The target is the copper resistance protein CopZ from Pseudovibrio exalbescens.

Target sequence: MKPLFAIVLLLFVTSCADDQNAGKSKPSPVELTADAVSHYCQMNVLEHPGPKAQIHVAGMLAPLFFSQVRDAIAFIKSEERPGEVMAVYVSDMAKAPSWDEPGKNNWIDAESAYLVVGSNKRGGMGAPEIAPFGTGEAAARFAENYGGEVMTLEGIPKDAVLGSVNLFDEGAQR

Starting minibinder sequence: QNLYPGKTLKELARKSAEYLYHTYRDDPEMREIIKEFYEEAKKAKTYEEFLEVKRKYYKRMYDVYKARQ

Computed backbone of the complex, before any changes:
Amino acid sequence: MKPLFAIVLLLFVTSCADDQNAGKSKPSPVELTADAVSHYCQMNVLEHPGPKAQIHVAGMLAPLFFSQVRDAIAFIKSEERPGEVMAVYVSDMAKAPSWDEPGKNNWIDAESAYLVVGSNKRGGMGAPEIAPFGTGEAAARFAENYGGEVMTLEGIPKDAVLGSVNLFDEGAQR
Amino acid sequence: QNLYPGKTLKELARKSAEYLYHTYRDDPEMREIIKEFYEEAKKAKTYEEFLEVKRKYYKRMYDVYKARQ
Repeated sequence: MKPLFAIVLLLFVTSCADDQNAGKSKPSPVELTADAVSHYCQMNVLEHPGPKAQIHVAGMLAPLFFSQVRDAIAFIKSEERPGEVMAVYVSDMAKAPSWDEPGKNNWIDAESAYLVVGSNKRGGMGAPEIAPFGTGEAAARFAENYGGEVMTLEGIPKDAVLGSVNLFDEGAQR
Repeated sequence: QNLYPGKTLKELARKSAEYLYHTYRDDPEMREIIKEFYEEAKKAKTYEEFLEVKRKYYKRMYDVYKARQ
């Protein structure tokens, strides 16, 4: 029965193609090294206080590192991404010894994180910062102490991060 | 390599400056540095030139911040 061998061969080819194009395993988080440089600021990631982020982009050998979670969220909310985002990891600040010590290998999935937006805690160069937590209870306690609102990544308004103001478009501010 | 192939260098410079300008909306000194960043960044002819301008101005902003500490 020669048709059976042809059908089996087609099934193997189809399975391999489907596995390559969909359902590939999510990249694992990478430990920060002392030499890690921020994608946005082009400076050393660990020389700035507050939580850190990494974004894995399809076809890139290494993740993009961010000295601030806010910058990583701005990247994700932007329509001008360099490629398909495969994974986003952020520091779990419940596990950090202090705001200044987020840890080099302290990573949680940003899509499952509880994010405090609008607190008085500051990131690099005095910028506003978004604080991520592995549990809603930890995020709520942080918000009680420092202000802000607990949100999910999907729930953060684009305007909260990117703003609605165009540098050369005064109409948006009038 | 241009990390943002769907965007001109002028658009990338403008979006980068706008994000910083919003970020530092309550900091007039930083905002003046960001305006200078934009004027230089929009003249970049290559992605590598754009990144060098970005490093220059982020270092300048960092130096201002550190001097306040």

All structures and binding outcomes described here are computed predictions rather than measurements.

## Variant 1: positions 17 and 19

The binder receives leucine in place of Ala17 and arginine in place of Tyr19. Ala17 grazes the target's Leu167, while Tyr19 hydrogen-bonds to target Arg70 and Asp71 and rests against Tyr40, Ala74, Val161 and Leu162.

This variant is predicted to bind worse, so the starting design remains the baseline. Leucine meets target Leu167, but arginine has only a Tyr40 contact and a salt bridge to Asp71, probably a poor exchange for the ring's broad packing.

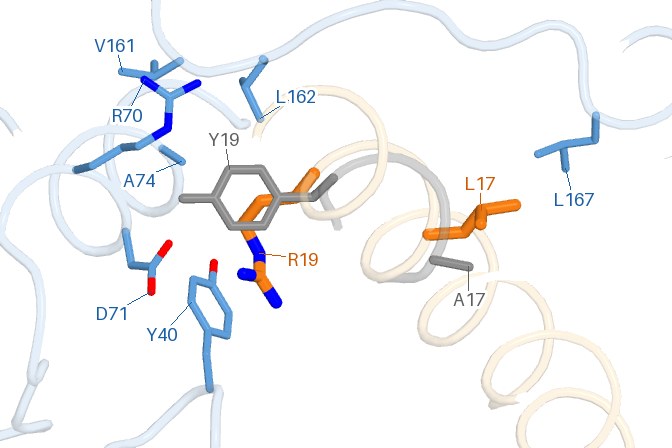
Arginine in place of Tyr19 and leucine in place of Ala17, with old side chains gray, new ones orange, and target residues including Asp71 and Leu167 blue. Only one of the repeated predictions is pictured each time, with dashes for its possible hydrogen bonds; the text follows the consensus of the predictions, so the two can differ.

## Variant 2: positions 4 and 58

The mutations are serine in place of Tyr4, which contacts target His39, Phe75, Arg81 and Pro82, and phenylalanine in place of Tyr58, which contacts target Tyr40, Cys41 and Met125.

In silico, the pair looks neutral, and neither is kept. Serine has no steady partner, whereas phenylalanine preserves the packing, suggesting that those contacts need no hydroxyl.

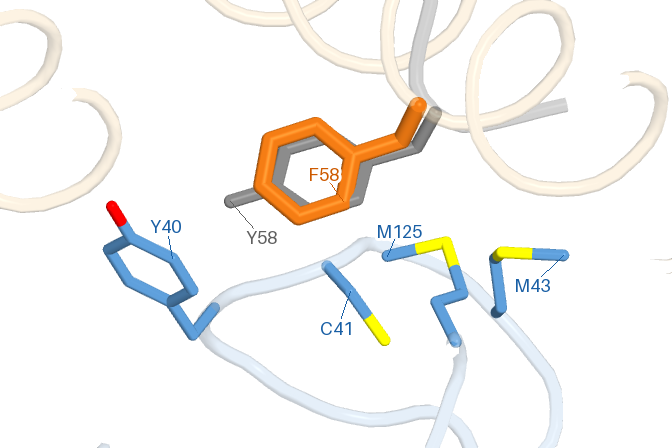
Phenylalanine in place of Tyr58, beside target Tyr40, Cys41 and Met125.

## Variant 3: positions 59 and 62

The binder's third helix takes arginine in place of Lys59, which brushes target Met43, and phenylalanine in place of Tyr62, which lies against target Met43, His48 and Met125.

The mutations improve predicted binding, and both enter the baseline. Arginine forms a salt bridge with target Glu47, and phenylalanine retains the ring's contacts. The charge pair may help, as may a less polar ring between methionines.

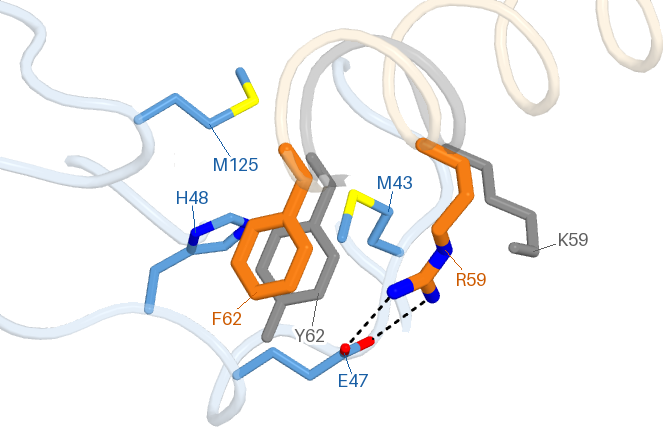
Phenylalanine in place of Tyr62 and arginine in place of Lys59, near target Met43, Glu47 and Met125.

## Variant 4: positions 15 and 51

This variant has aspartate in place of Lys15 and histidine in place of Leu51, residues that touch the target's Glu80 and Gln42, respectively.

It is expected to bind worse and is set aside. Aspartate loses contact, histidine scarcely reaches Gln42, and binder Arg59 loses its salt bridge. Replacing a positive charge with a negative one near a glutamate is plausibly unfavorable.

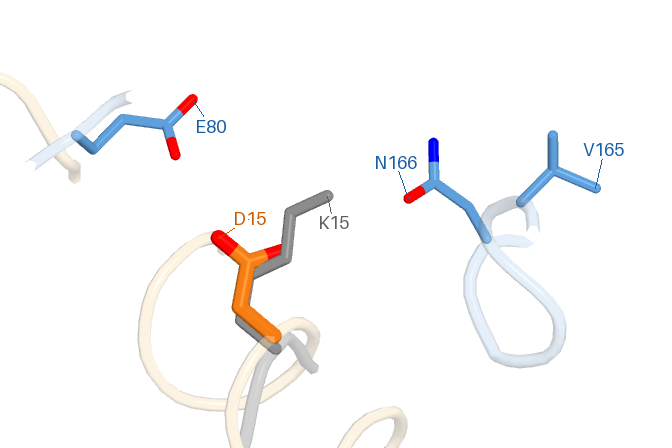
Aspartate in place of Lys15, with target Glu80, Val165 and Asn166.

## Variant 5: positions 24 and 35

Phenylalanine in place of Tyr24 accompanies glutamate in place of Lys35, which has no steady partner. Tyr24 contacts target Met125 and Ala127 and hydrogen-bonds to the Met125 backbone.

On computation, the change looks about even, and the baseline stands. Phenylalanine keeps the packing and glutamate remains unengaged, so the lost hydrogen bond seems to contribute little.

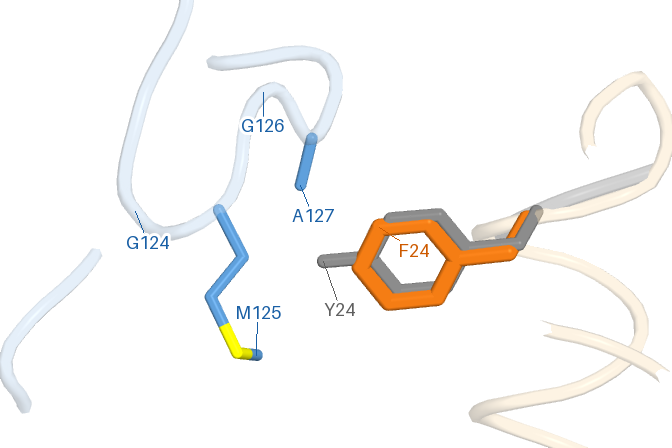
Phenylalanine in place of Tyr24, beside target Met125 and Ala127.

## Variant 6: positions 3 and 62

The binder takes glutamate in place of Leu3, which skims target His39 and Pro82, and tyrosine in place of Phe62, which contacts target Met43, His48 and Met125.

Together they weaken modelled binding and are dropped. Glutamate finds no stable contact, while tyrosine keeps the same neighbors. Burying its hydroxyl may carry a cost, although the contacts do not settle the cause.

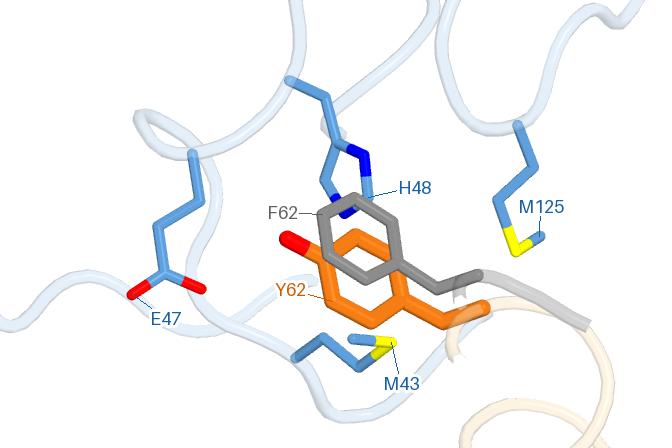
Tyrosine in place of Phe62, among target Met43, His48 and Met125.

## Variant 7: positions 14, 17 and 51

This variant combines tryptophan in place of Arg14, valine in place of Ala17 and tyrosine in place of Leu51. Arg14 grazes target Asn166, Ala17 has no steady contact, and Leu51 rests on target Gln42.

It is predicted to bind less well, leaving the baseline unchanged. Tryptophan reaches target Val165 and Leu167, but valine and tyrosine make only glancing contacts. Binder Tyr19 also loses packing against target Arg70, so the added bulk may disturb the fit.

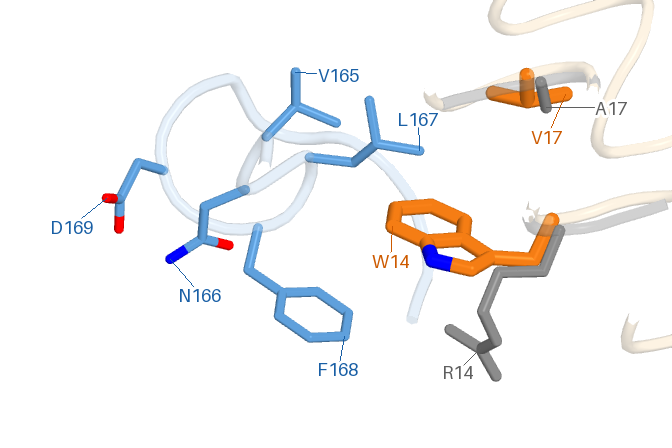
Tryptophan in place of Arg14 and valine in place of Ala17, near target Val165 and Leu167.

## Variant 8: positions 17, 19 and 34

The mutations are leucine in place of Ala17, tryptophan in place of Tyr19 and methionine in place of Ile34. Only Tyr19 steadily engages the target, at Tyr40, Arg70, Asp71 and Ala74.

In silico, this looks like a large downgrade, and none is retained. Leucine meets target Phe168, which methionine only brushes. Tryptophan still bonds to target Asp71 but trades Arg70 and Ala74 for Cys41 and Met125, suggesting that the larger ring fits tyrosine's site poorly.

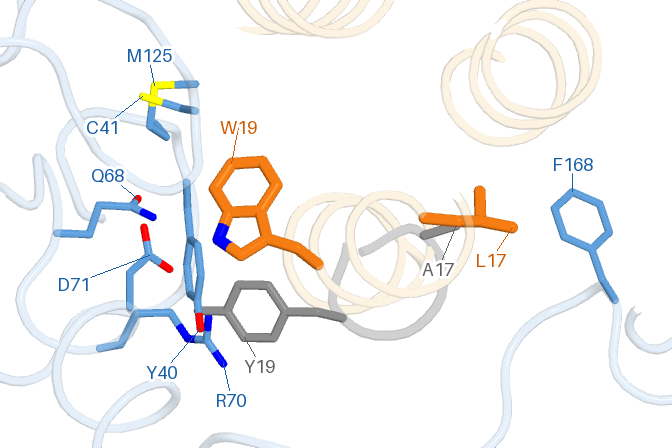
Tryptophan in place of Tyr19 and leucine in place of Ala17, with target Arg70, Asp71 and Phe168.

## Variant 9: positions 18, 23 and 35

The binder receives asparagine in place of Glu18, alanine in place of Thr23 and glutamine in place of Lys35. Glu18 skims the target's Val165 to Leu167, Thr23 hydrogen-bonds to target Arg70, and Lys35 is unengaged.

These mutations strengthen predicted binding, and all are carried forward. Asparagine hydrogen-bonds to the target backbone at Leu167 and Phe168, glutamine contacts Phe168, and binder Asp26 gains a salt bridge to target Arg122. These gains probably outweigh the bond that alanine gives up.

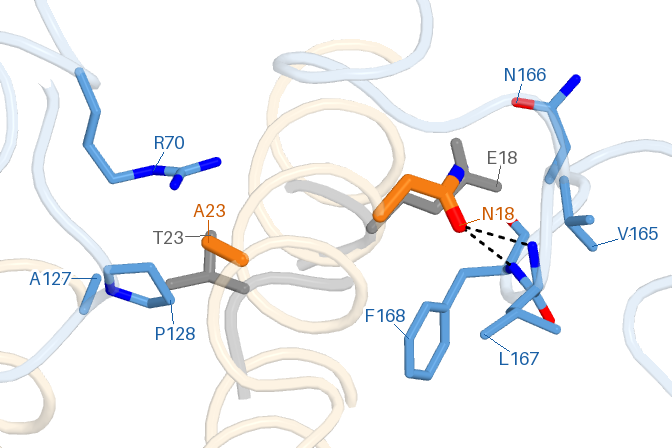
Asparagine in place of Glu18 and alanine in place of Thr23, with target Arg70, Leu167 and Phe168.

## Variant 10: positions 35, 58 and 65

This variant has methionine in place of Gln35, isoleucine in place of Tyr58 and threonine in place of Tyr65. Gln35 touches target Phe168, Tyr58 covers target Tyr40, Cys41 and Met125, and Tyr65 spans target Arg122 and Gly124 to Gly126.

It is expected to bind worse and is discarded. Methionine keeps its partner, but isoleucine loses target Tyr40, and threonine holds only target Met125, adding a backbone hydrogen bond. Reduced aromatic coverage is a likely cause.

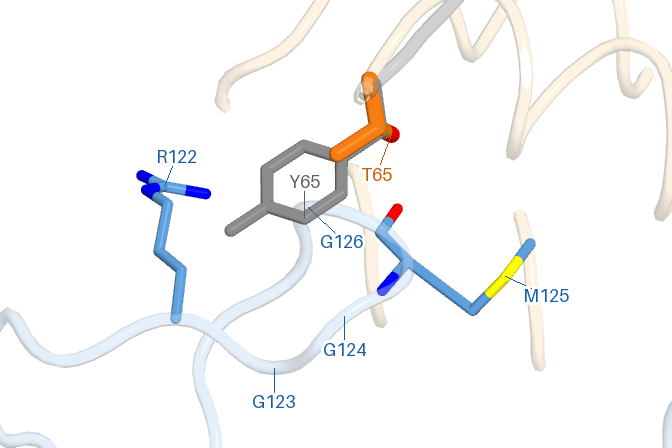
Threonine in place of Tyr65, beside target Arg122 to Gly126.

## Variant 11: positions 3, 4 and 62

Aspartate in place of Leu3 and phenylalanine in place of Tyr4 accompany isoleucine in place of Phe62. Leu3 contacts target Met60 and Pro82, Tyr4 target His39, Glu80 and Pro82, and Phe62 target Met43, His48 and Met125.

The computed result is a downgrade, so the baseline holds. Isoleucine adds target Cys41, but aspartate disengages and phenylalanine retains only target Glu80. A loosened amino-terminal loop in the binder may be responsible.

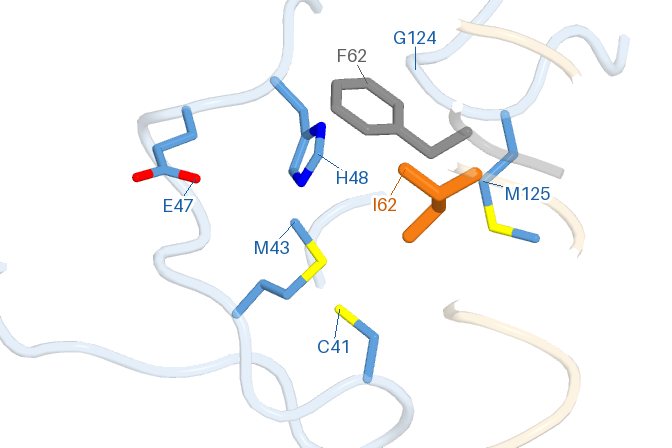
Isoleucine in place of Phe62, among target Cys41, Met43, His48 and Met125.

## Variant 12: positions 51 and 54

The binder's third helix takes phenylalanine in place of Leu51, which grazes target Gln42, and proline in place of Lys54, which lies against target Tyr40 and hydrogen-bonds to its backbone.

The pair greatly weakens predicted binding and is rejected. Phenylalanine has no steady partner, and proline only brushes Tyr40. Proline cannot donate the lost hydrogen bond and probably also distorts the helix.

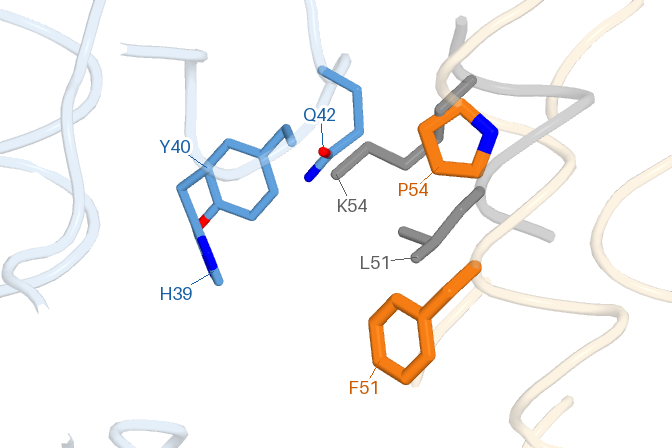
Proline in place of Lys54 and phenylalanine in place of Leu51, near target Tyr40 and Gln42.

## Variant 13: positions 55 and 62

The mutations are threonine in place of Arg55, which touches target Gln42, and tyrosine in place of Phe62, which sits among target Met43, His48 and Met125.

The variant binds worse in the model and is not kept. Both residues retain these partners, and tyrosine adds a hydrogen bond to the backbone of target Glu47. That bond may not repay desolvating the hydroxyl, though threonine could also contribute.

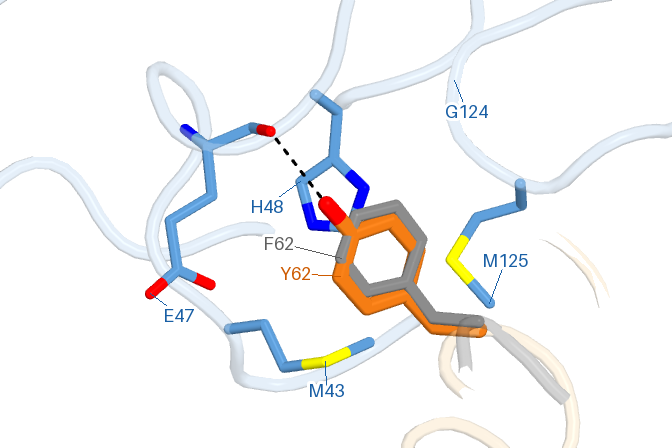
Tyrosine in place of Phe62, with target Met43, Glu47 and Met125.

## Variant 14: positions 16 and 22

The binder's first helix receives aspartate in place of the unengaged Ser16 and phenylalanine in place of His22. His22 contacts target Leu162 and Gly163 and hydrogen-bonds to the Ala160 backbone.

In silico, this looks like an upgrade, and it becomes the baseline. Aspartate makes no steady contact, while phenylalanine lies along target Ala160 to Gly163. This largely nonpolar stretch seems to reward a hydrophobic ring, although the mutations are not tested separately.

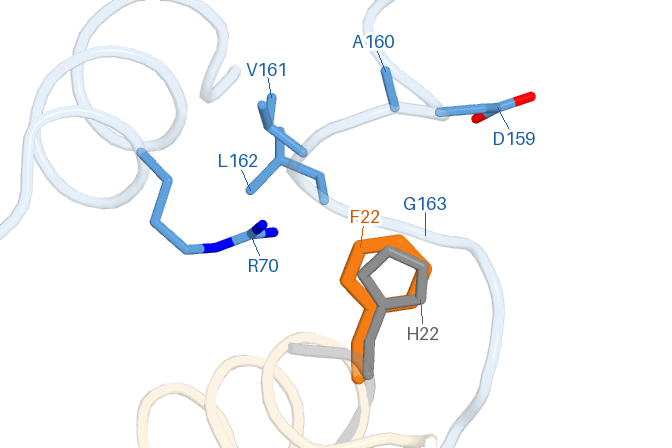
Phenylalanine in place of His22, beside target Ala160 to Gly163.

## Variant 15: positions 22 and 62

This variant has tyrosine in place of Phe22, which covers target Ala160 to Gly163, and tryptophan in place of Phe62, which contacts target Met43, His48 and Met125.

The mutations have little effect on predicted binding and are not adopted. Tyrosine exchanges target Ala160 for Asp159, bonding to its backbone, and tryptophan adds target Pro49. Both sites appear to tolerate these larger rings, unless opposing effects cancel.

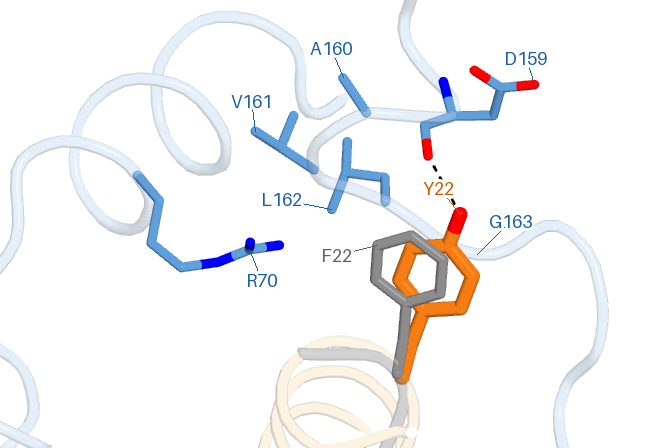
Tyrosine in place of Phe22, near target Asp159, Val161 and Leu162.

## Variant 16: positions 22 and 55

Leucine in place of Phe22 is paired with glutamine in place of Arg55. The original residues contact target Ala160 to Gly163 and target Gln42, respectively.

The variant is expected to bind worse, and the baseline stays. Glutamine gains a hydrogen bond to the Gln42 backbone, but leucine reaches only Gly163, presumably because it lacks a ring's broad face.

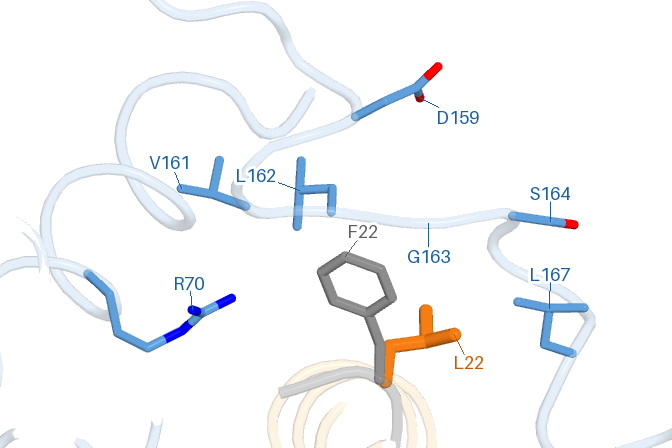
Leucine in place of Phe22, with target Val161, Leu162 and Gly163.

## Variant 17: positions 26 and 62

The binder takes tyrosine in place of Asp26, which forms a salt bridge with target Arg122, and methionine in place of Phe62, which contacts target Met43, His48 and Met125.

Computation indicates a severe downgrade, and neither mutation is kept. The binder cannot be placed reliably, so no new contacts explain the result. Losing a charge pair and a rigid ring together is one possible cause.

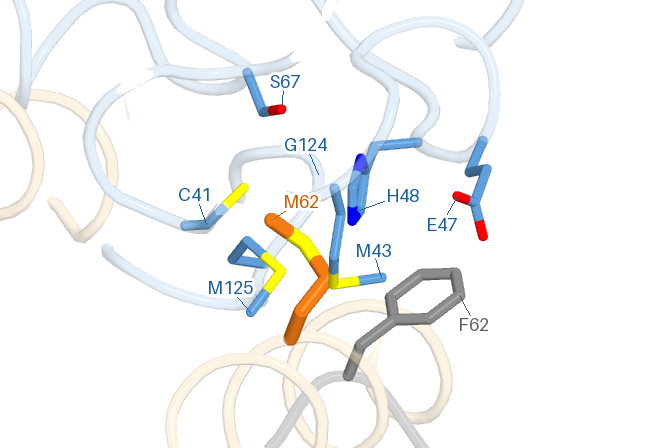
Methionine in place of Phe62, with the variant superimposed on the baseline pose near target Met43, His48 and Met125.

## The resulting design and the target's preferences

The best design is variant 14, predicted to bind far better than the start, with a confidently modelled interface. It carries Asp16, Asn18, Phe22, Ala23, Gln35, Arg59 and Phe62.

Final sequence: QNLYPGKTLKELARKDANYLYFAYRDDPEMREIIQEFYEEAKKAKTYEEFLEVKRKYYRRMFDVYKARQ

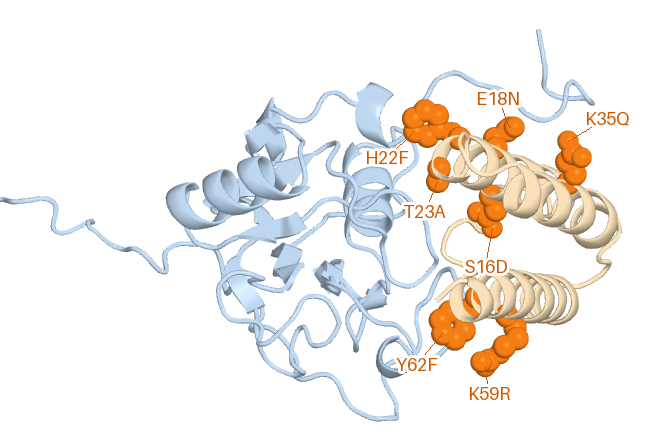
The final complex, with the target pale blue, the binder pale orange, and side chains that differ from the start as orange spheres.

Because every variant combines mutations, preferences at single positions remain inferences. The predictions favor an aromatic binding face: Tyr19 hydrogen-bonding to target Arg70 and Asp71, Phe22 along target Ala160 to Gly163, and rings at binder positions 24, 58, 62 and 65 around target Met125. Hydroxyls seem dispensable at 24 and 58, while 62 favors phenylalanine and appears to tolerate tryptophan. Around this face, they favor Asn18 and Gln35 against the target's Leu167 and Phe168 segment, and salt bridges from Asp26 and Arg59 to target Arg122 and Glu47, respectively.

The predictions disfavor arginine or tryptophan at binder position 19, nonaromatic residues at 22, 58, 62 and 65, tyrosine at 26 or 62, rings in place of Leu51, acidic residues at 3 and 15, and proline within the helix at 54.